The target is a nuclear pore complex subunit from Bacteroidota, possibly a single domain of it.

Target sequence: MKELKIESTPRTPFLHFDPNTGRLEMKGRSTPDNALGFFKKLFEWLAEYKLYPNKETALHIQLEYFNTSSSKCLFDIFKTLIELNGEKSKVSVVWYYNGEDDDMKETGDDYKSMINLPFTMVNTAEE

Starting binder sequence: LEPLRHRMRILISVLEADAEDEDSIRKTKELVEEFKKAETAEELKNLIERSRKLGKKINELWIEKKKREKQ

Every structure and outcome here is computed by a model, and none is measured in the lab.

The first design makes the mutation Asn59Ile in binder helix 3, where Asn59 lies against the target's Phe75 and hydrogen bonds to the backbone of Met114. By the model's reckoning, this variant is a stronger binder than the starting design, and it becomes the baseline. Ile59 gives up the hydrogen bond and contacts the target's Phe75 and Lys79, while binder Asp18 gains a salt bridge to Lys72. An aromatic ring and the aliphatic stem of a lysine probably suit a hydrocarbon neighbor better than an amide.

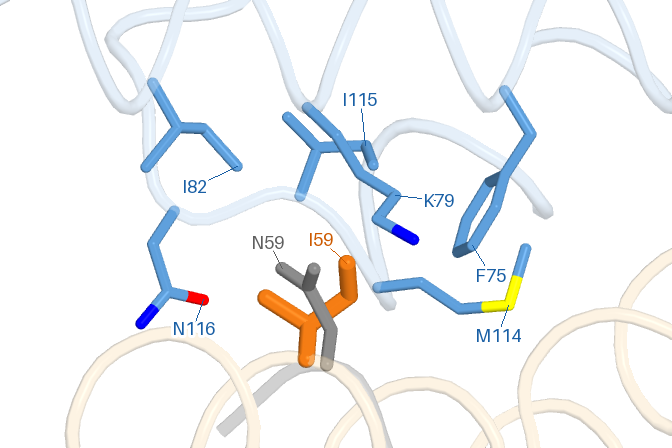
Asn59Ile near target Phe75, Lys79 and Met114, with the old side chain gray, the new one orange and target residues blue. These views use one predicted model apiece and draw its polar contacts as dashes; some don't hold up in repeat predictions, and the text doesn't count them.

Asp18Ser/Ile59Asn alters helices 1 and 3. Asp18 forms salt bridges with the target's Lys72 and Lys79, close to the like-charged Asp76, and both Asp18 and Ile59 touch Phe75. Predicted affinity for the target worsens sharply, so the baseline stays. Ser18 retains only the Phe75 contact, and Asn59 trades its packing for the bond to the Met114 backbone. Undoing the earlier gain likely explains part of the drop and losing the salt bridges the rest, though Asp18Ser is not tested alone.

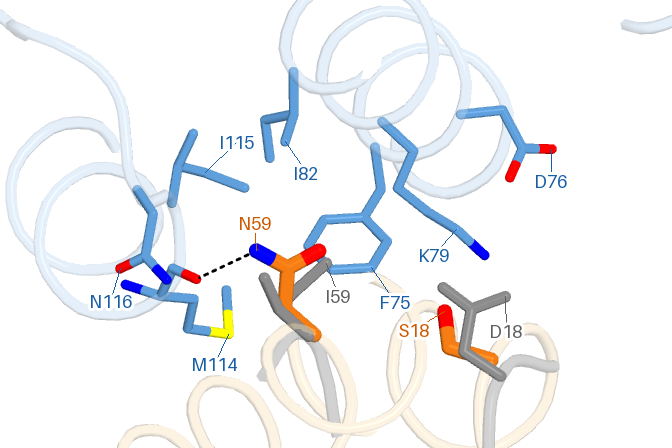
Asp18Ser/Ile59Asn with target Phe75, Asp76, Lys79 and Met114.

Ser13Ala removes a helix 1 hydroxyl that hydrogen bonds to the target's Ser71. This binder is computed to bind about as strongly as the baseline, and the mutation is not kept. Ala13 only grazes target Thr68 and Ser71. The hydrogen bond seems to be worth little, perhaps because water can replace it.

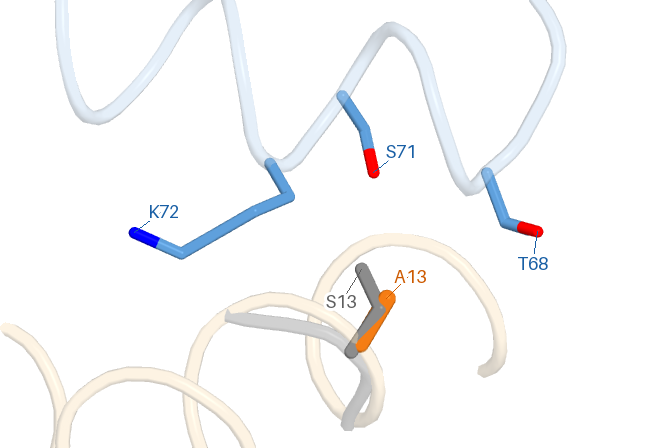
Ser13Ala with target Thr68, Ser71 and Lys72.

His6Arg/Val14Ile changes two helix 1 residues. His6 rests on the target's Tyr65 and hydrogen bonds to the Phe66 backbone, while Val14 meets Phe75. The pair is expected to strengthen the complex, and it joins Asn59Ile in the baseline. Arg6 makes the same contacts as histidine. Ile14 reaches target Tyr111 as well as Phe75, although binder Ile10 loses touch with Phe66 and Tyr111. Better filling of this aromatic patch is a plausible cause, but neither mutation can be credited separately.

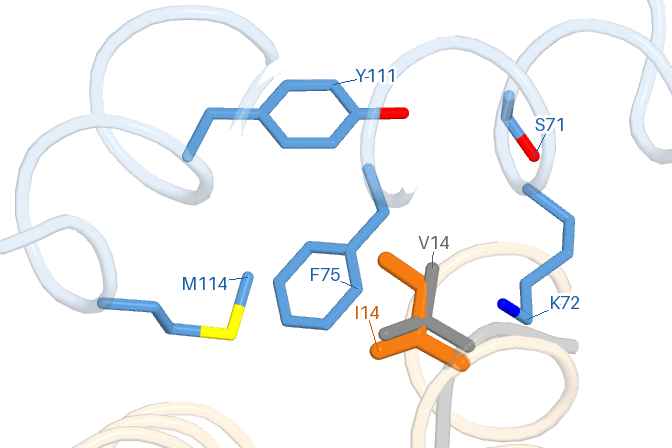
Val14Ile with target Phe75, Tyr111 and Met114.

In Ile10Leu/Lys56Arg, the outgoing Ile10 of helix 1 contacts the target's Ser71, and Lys56 of helix 3 just brushes Ser113 and Met114. The model rates this variant about as good a binder as the baseline, which stands. Leu10 touches target Phe66, Thr68 and Ser71, with a backbone hydrogen bond to the last, and Arg56 settles against Ser113 and Met114. Both swaps preserve the side chain's character, which may be why the added contacts make no clear difference.

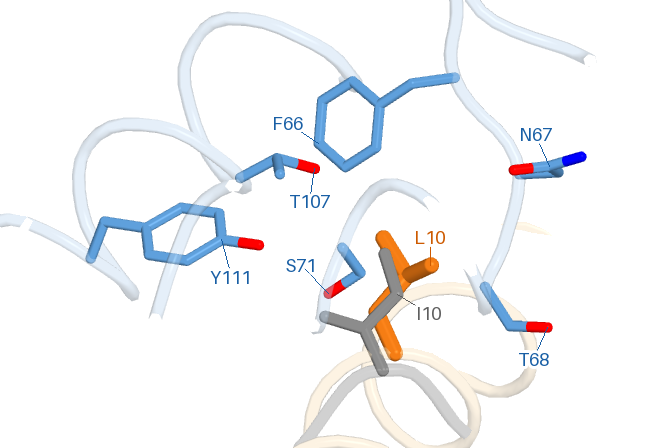
Ile10Leu with target Phe66, Thr68, Ser71 and Tyr111.

Ile59Tyr puts an aromatic ring where isoleucine sits against the target's Phe75 and Lys79. Modelled affinity falls steeply, and Ile59 is retained. Tyr59 lies instead against target Ile82, Ile115 and Asn116, hydrogen bonding to the Asn116 backbone. Binder Trp62 and Ile63 both lose Ile82, and Asp18 loses Phe75. The ring appears too large for the space isoleucine fills, so it points elsewhere and disturbs its neighbors.

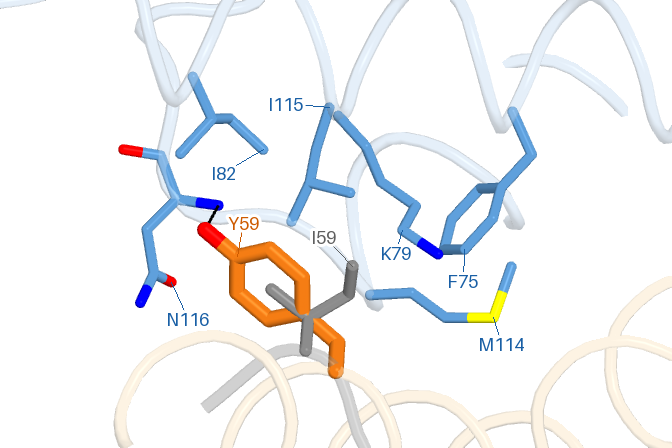
Ile59Tyr with target Phe75, Lys79, Ile82, Ile115 and Asn116.

Pro3Lys/Ile10Asn replaces two helix 1 residues, Pro3 beside the target's Asp103 and Ile10 beside Ser71. This binder is predicted to bind more weakly than the baseline and is set aside. Lys3 still touches target Asp103, but it is binder Arg6 that gains a salt bridge there. Asn10 stays against Ser71 and hydrogen bonds to Thr68. A polar amide may be a poor substitute where isoleucine and leucine both fit, though losing the proline could also contribute.

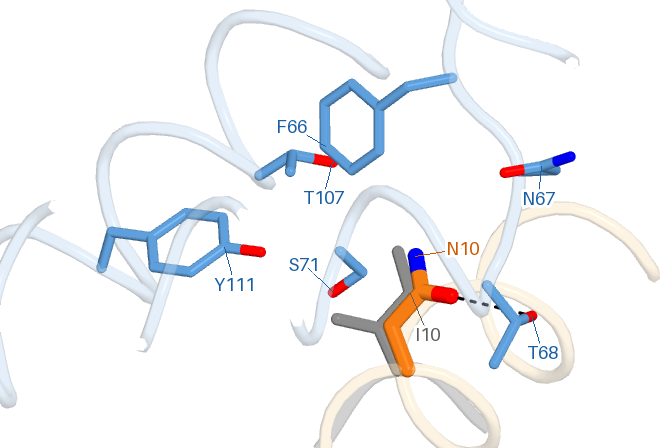
Ile10Asn with target Phe66, Thr68, Ser71 and Tyr111.

Ser13Ala/Lys56Arg combines two mutations at lightly engaged positions. In the current baseline, Ser13 skims the target's Thr68 and Lys72, and Lys56 skims Ser113 and Met114. The combination is expected to leave the strength of the complex about unchanged, and it is not adopted. Ala13 makes faint contact with Thr68, and Arg56 hydrogen bonds to the Ser113 backbone. A bond at the rim probably gains little over the bonds to water that it replaces.

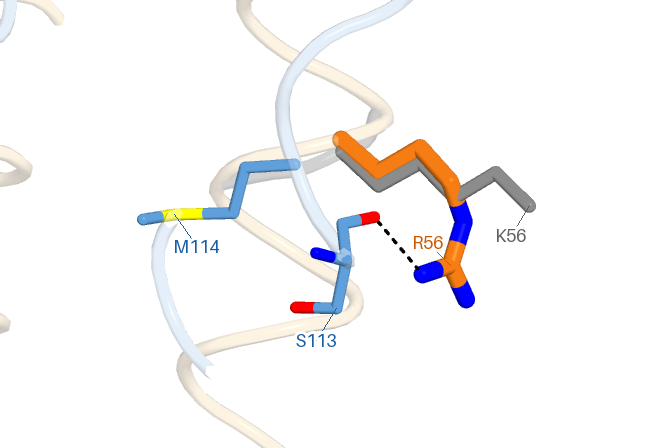
Lys56Arg with target Ser113 and Met114.

Leu11Tyr enlarges a helix 1 residue that leans on the target's Met114. By the model's reckoning, the variant is a weaker binder than the baseline, so Leu11 stays. Tyr11 keeps Met114 and both touches and hydrogen bonds to target Asp110. Meanwhile, binder Arg52 loses its packing against Asp110, and Ile63 loses Asn116. The bulkier, more polar ring may crowd a site that leucine fits well.

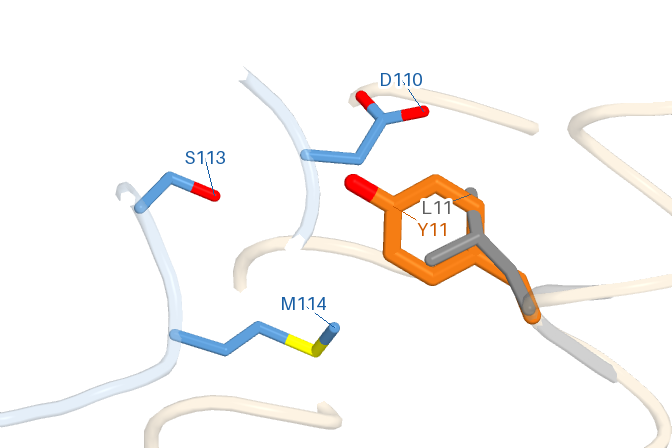
Leu11Tyr with target Asp110, Ser113 and Met114.

Leu54Val/Lys56Arg lies wholly in helix 3. Leu54 has no lasting contact with the target, and Lys56 has only a glancing one with Ser113 and Met114. Predicted affinity is maintained, and the baseline carries on without either mutation. Val54 likewise stays clear of the target, while Arg56 contacts both residues and hydrogen bonds to the Ser113 backbone. Binder Lys66 loses its salt bridge to target Glu83 but still touches it. These peripheral shifts seem either minor or offsetting.

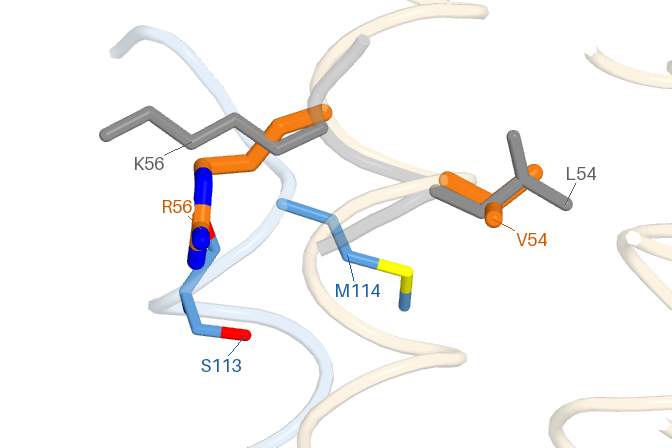
Leu54Val/Lys56Arg with target Ser113 and Met114.

Ser13Ala returns on its own, now in the baseline containing Arg6 and Ile14, where the serine lightly touches the target's Thr68 and Lys72. This binder is computed to bind about as strongly as the baseline, and Ser13 remains. Alanine makes the same faint contacts, again suggesting that the hydroxyl is dispensable.

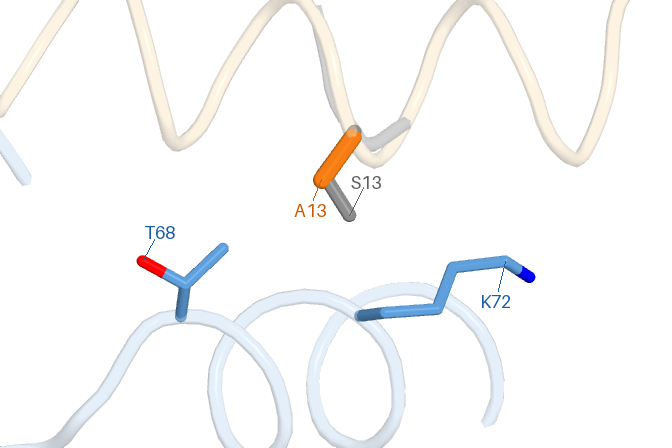
Ser13Ala with target Thr68 and Lys72.

Arg7His/Leu11Lys changes neighboring turns of helix 1. Arg7 forms salt bridges with the target's Glu106 and Asp110, and Leu11 contacts Met114. The pair is expected to weaken the complex greatly and is discarded. His7 touches both acids and hydrogen bonds to Asp110, but forms neither salt bridge. Lys11 pairs with Asp110 and leaves Met114, while binder Pro3 and Ile10 lose their contacts with Asp103 and Ser71. One new ion pair apparently cannot replace arginine's pairing and leucine's packing, though each mutation's share is unknown.

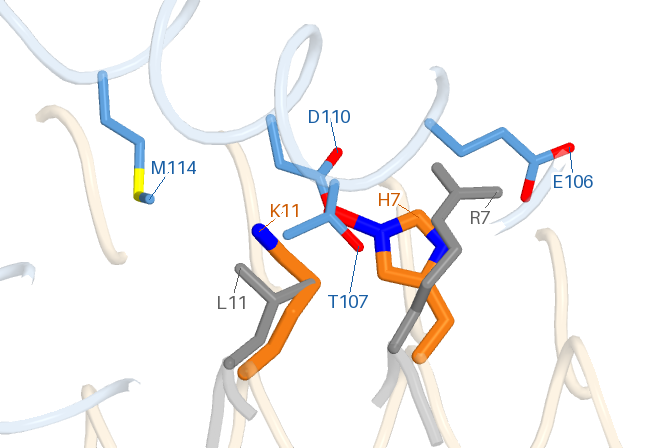
Arg7His/Leu11Lys with target Glu106, Asp110 and Met114.

Arg7Ser changes only the arginine that spans the target's Glu106 and Asp110. Modelled affinity worsens, and Arg7 is kept. Ser7 hydrogen bonds to Asp110 but does not reach Glu106. The start of helix 1 also shifts its contacts, with binder Pro3 moving from target Asp103 to Asp102 and Arg6 leaving Tyr65. This acidic patch likely needs a long, positively charged partner, which fits the histidine design too.

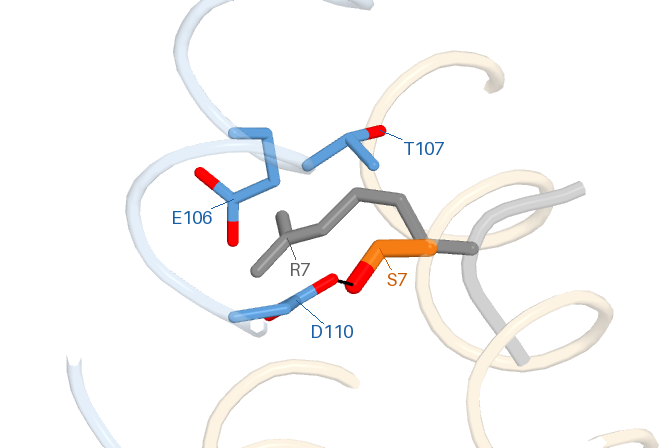
Arg7Ser with target Glu106, Thr107 and Asp110.

Arg6Tyr/Arg52Asp replaces two binder arginines. Arg6 contacts the target's Tyr65 and the Phe66 backbone, while Arg52 in helix 3 makes a salt bridge with Asp110 and a hydrogen bond with Ser113. This binder is predicted to bind about as strongly as the baseline, which is unchanged. Tyr6 reproduces the contacts of Arg6. Asp52 loses both bonds and places a negative charge next to Asp110, so the contacts do not readily explain the result. Position 52 may matter little, or Tyr6 and new contacts by binder Ile10, Ser13 and Lys56 may compensate.

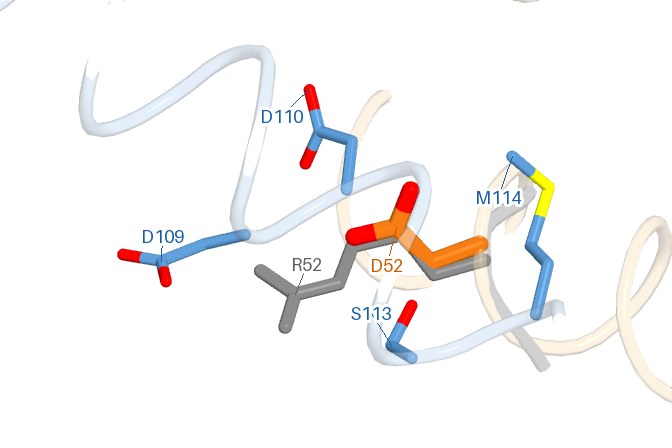
Arg52Asp with target Asp109, Asp110, Ser113 and Met114.

Leu54Val, this time alone, shortens a helix 3 side chain that does not engage the target. It is expected to leave the complex about as strong as before and is not carried forward. Val54 makes no steady target contact either, so the position probably has little bearing on the interface.

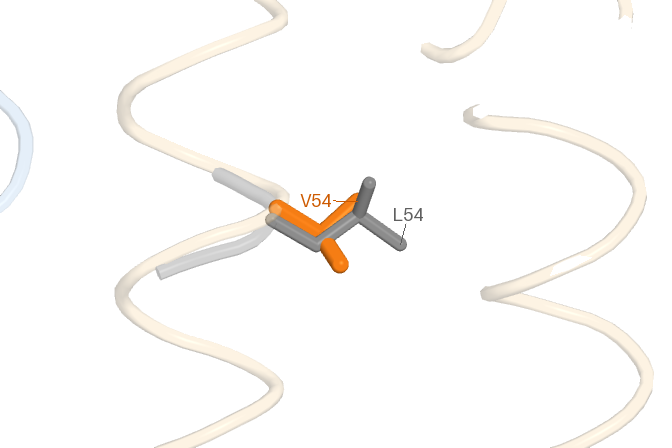
Leu54Val, with no target residue close enough to be drawn.

Glu60Asp shortens a helix 3 acid that only brushes the target's Asn116. By the model's reckoning, the variant is about as good a binder as the baseline, and Glu60 stays. Asp60 hydrogen bonds to Asn116, but a bond to this loop at the edge of the site seems to add little.

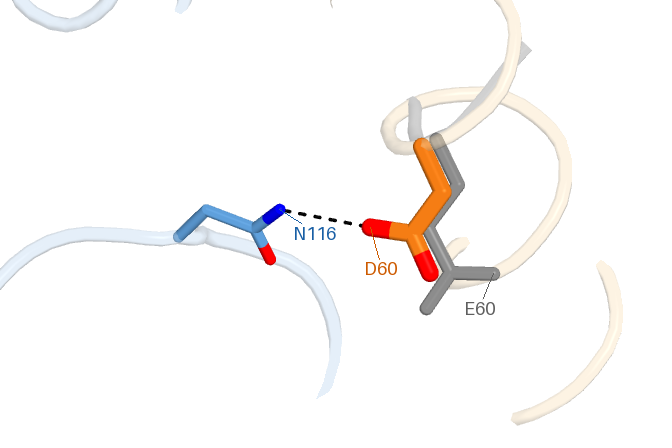
Glu60Asp with target Asn116.

The best design overall is His6Arg/Val14Ile/Asn59Ile, which has a confidently modelled interface and is predicted to bind more strongly than the starting binder.

Final binder sequence: LEPLRRRMRILISILEADAEDEDSIRKTKELVEEFKKAETAEELKNLIERSRKLGKKIIELWIEKKKREKQ

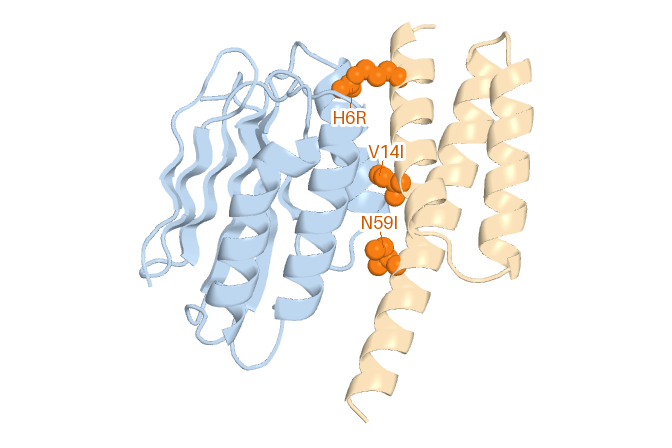
The final complex, with the target pale blue, the binder pale orange and the side chains that differ from the start as orange spheres.

The predictions favor medium-sized aliphatic side chains over the target's Phe75, Tyr111 and Met114. Isoleucine at binder position 59 and leucine at 11 have direct support, while isoleucine at 14 is supported only together with Arg6. Position 10 appears to accept isoleucine or leucine. Around this patch, the predictions favor complementary charges: Arg7 for the target's Glu106 and Asp110 and, less certainly, Asp18 for Lys72 and Lys79. Binder Trp62, Ile63 and Lys66 cover the target's Ile82 and Glu83 region, but they are never mutated, so their importance is untested.

The mutations to avoid, on these predictions, are tyrosine at 11 or 59, a return to asparagine at 59 and loss of the arginine at 7. Lysine at 11 and asparagine at 10 are suspect, though each appears only in a double mutant. Binder positions 13, 54, 56 and 60 tolerate the conservative changes tried, as do 6 and 52 when changed together more drastically. Extra hydrogen bonds at the rim bring no clear predicted gain.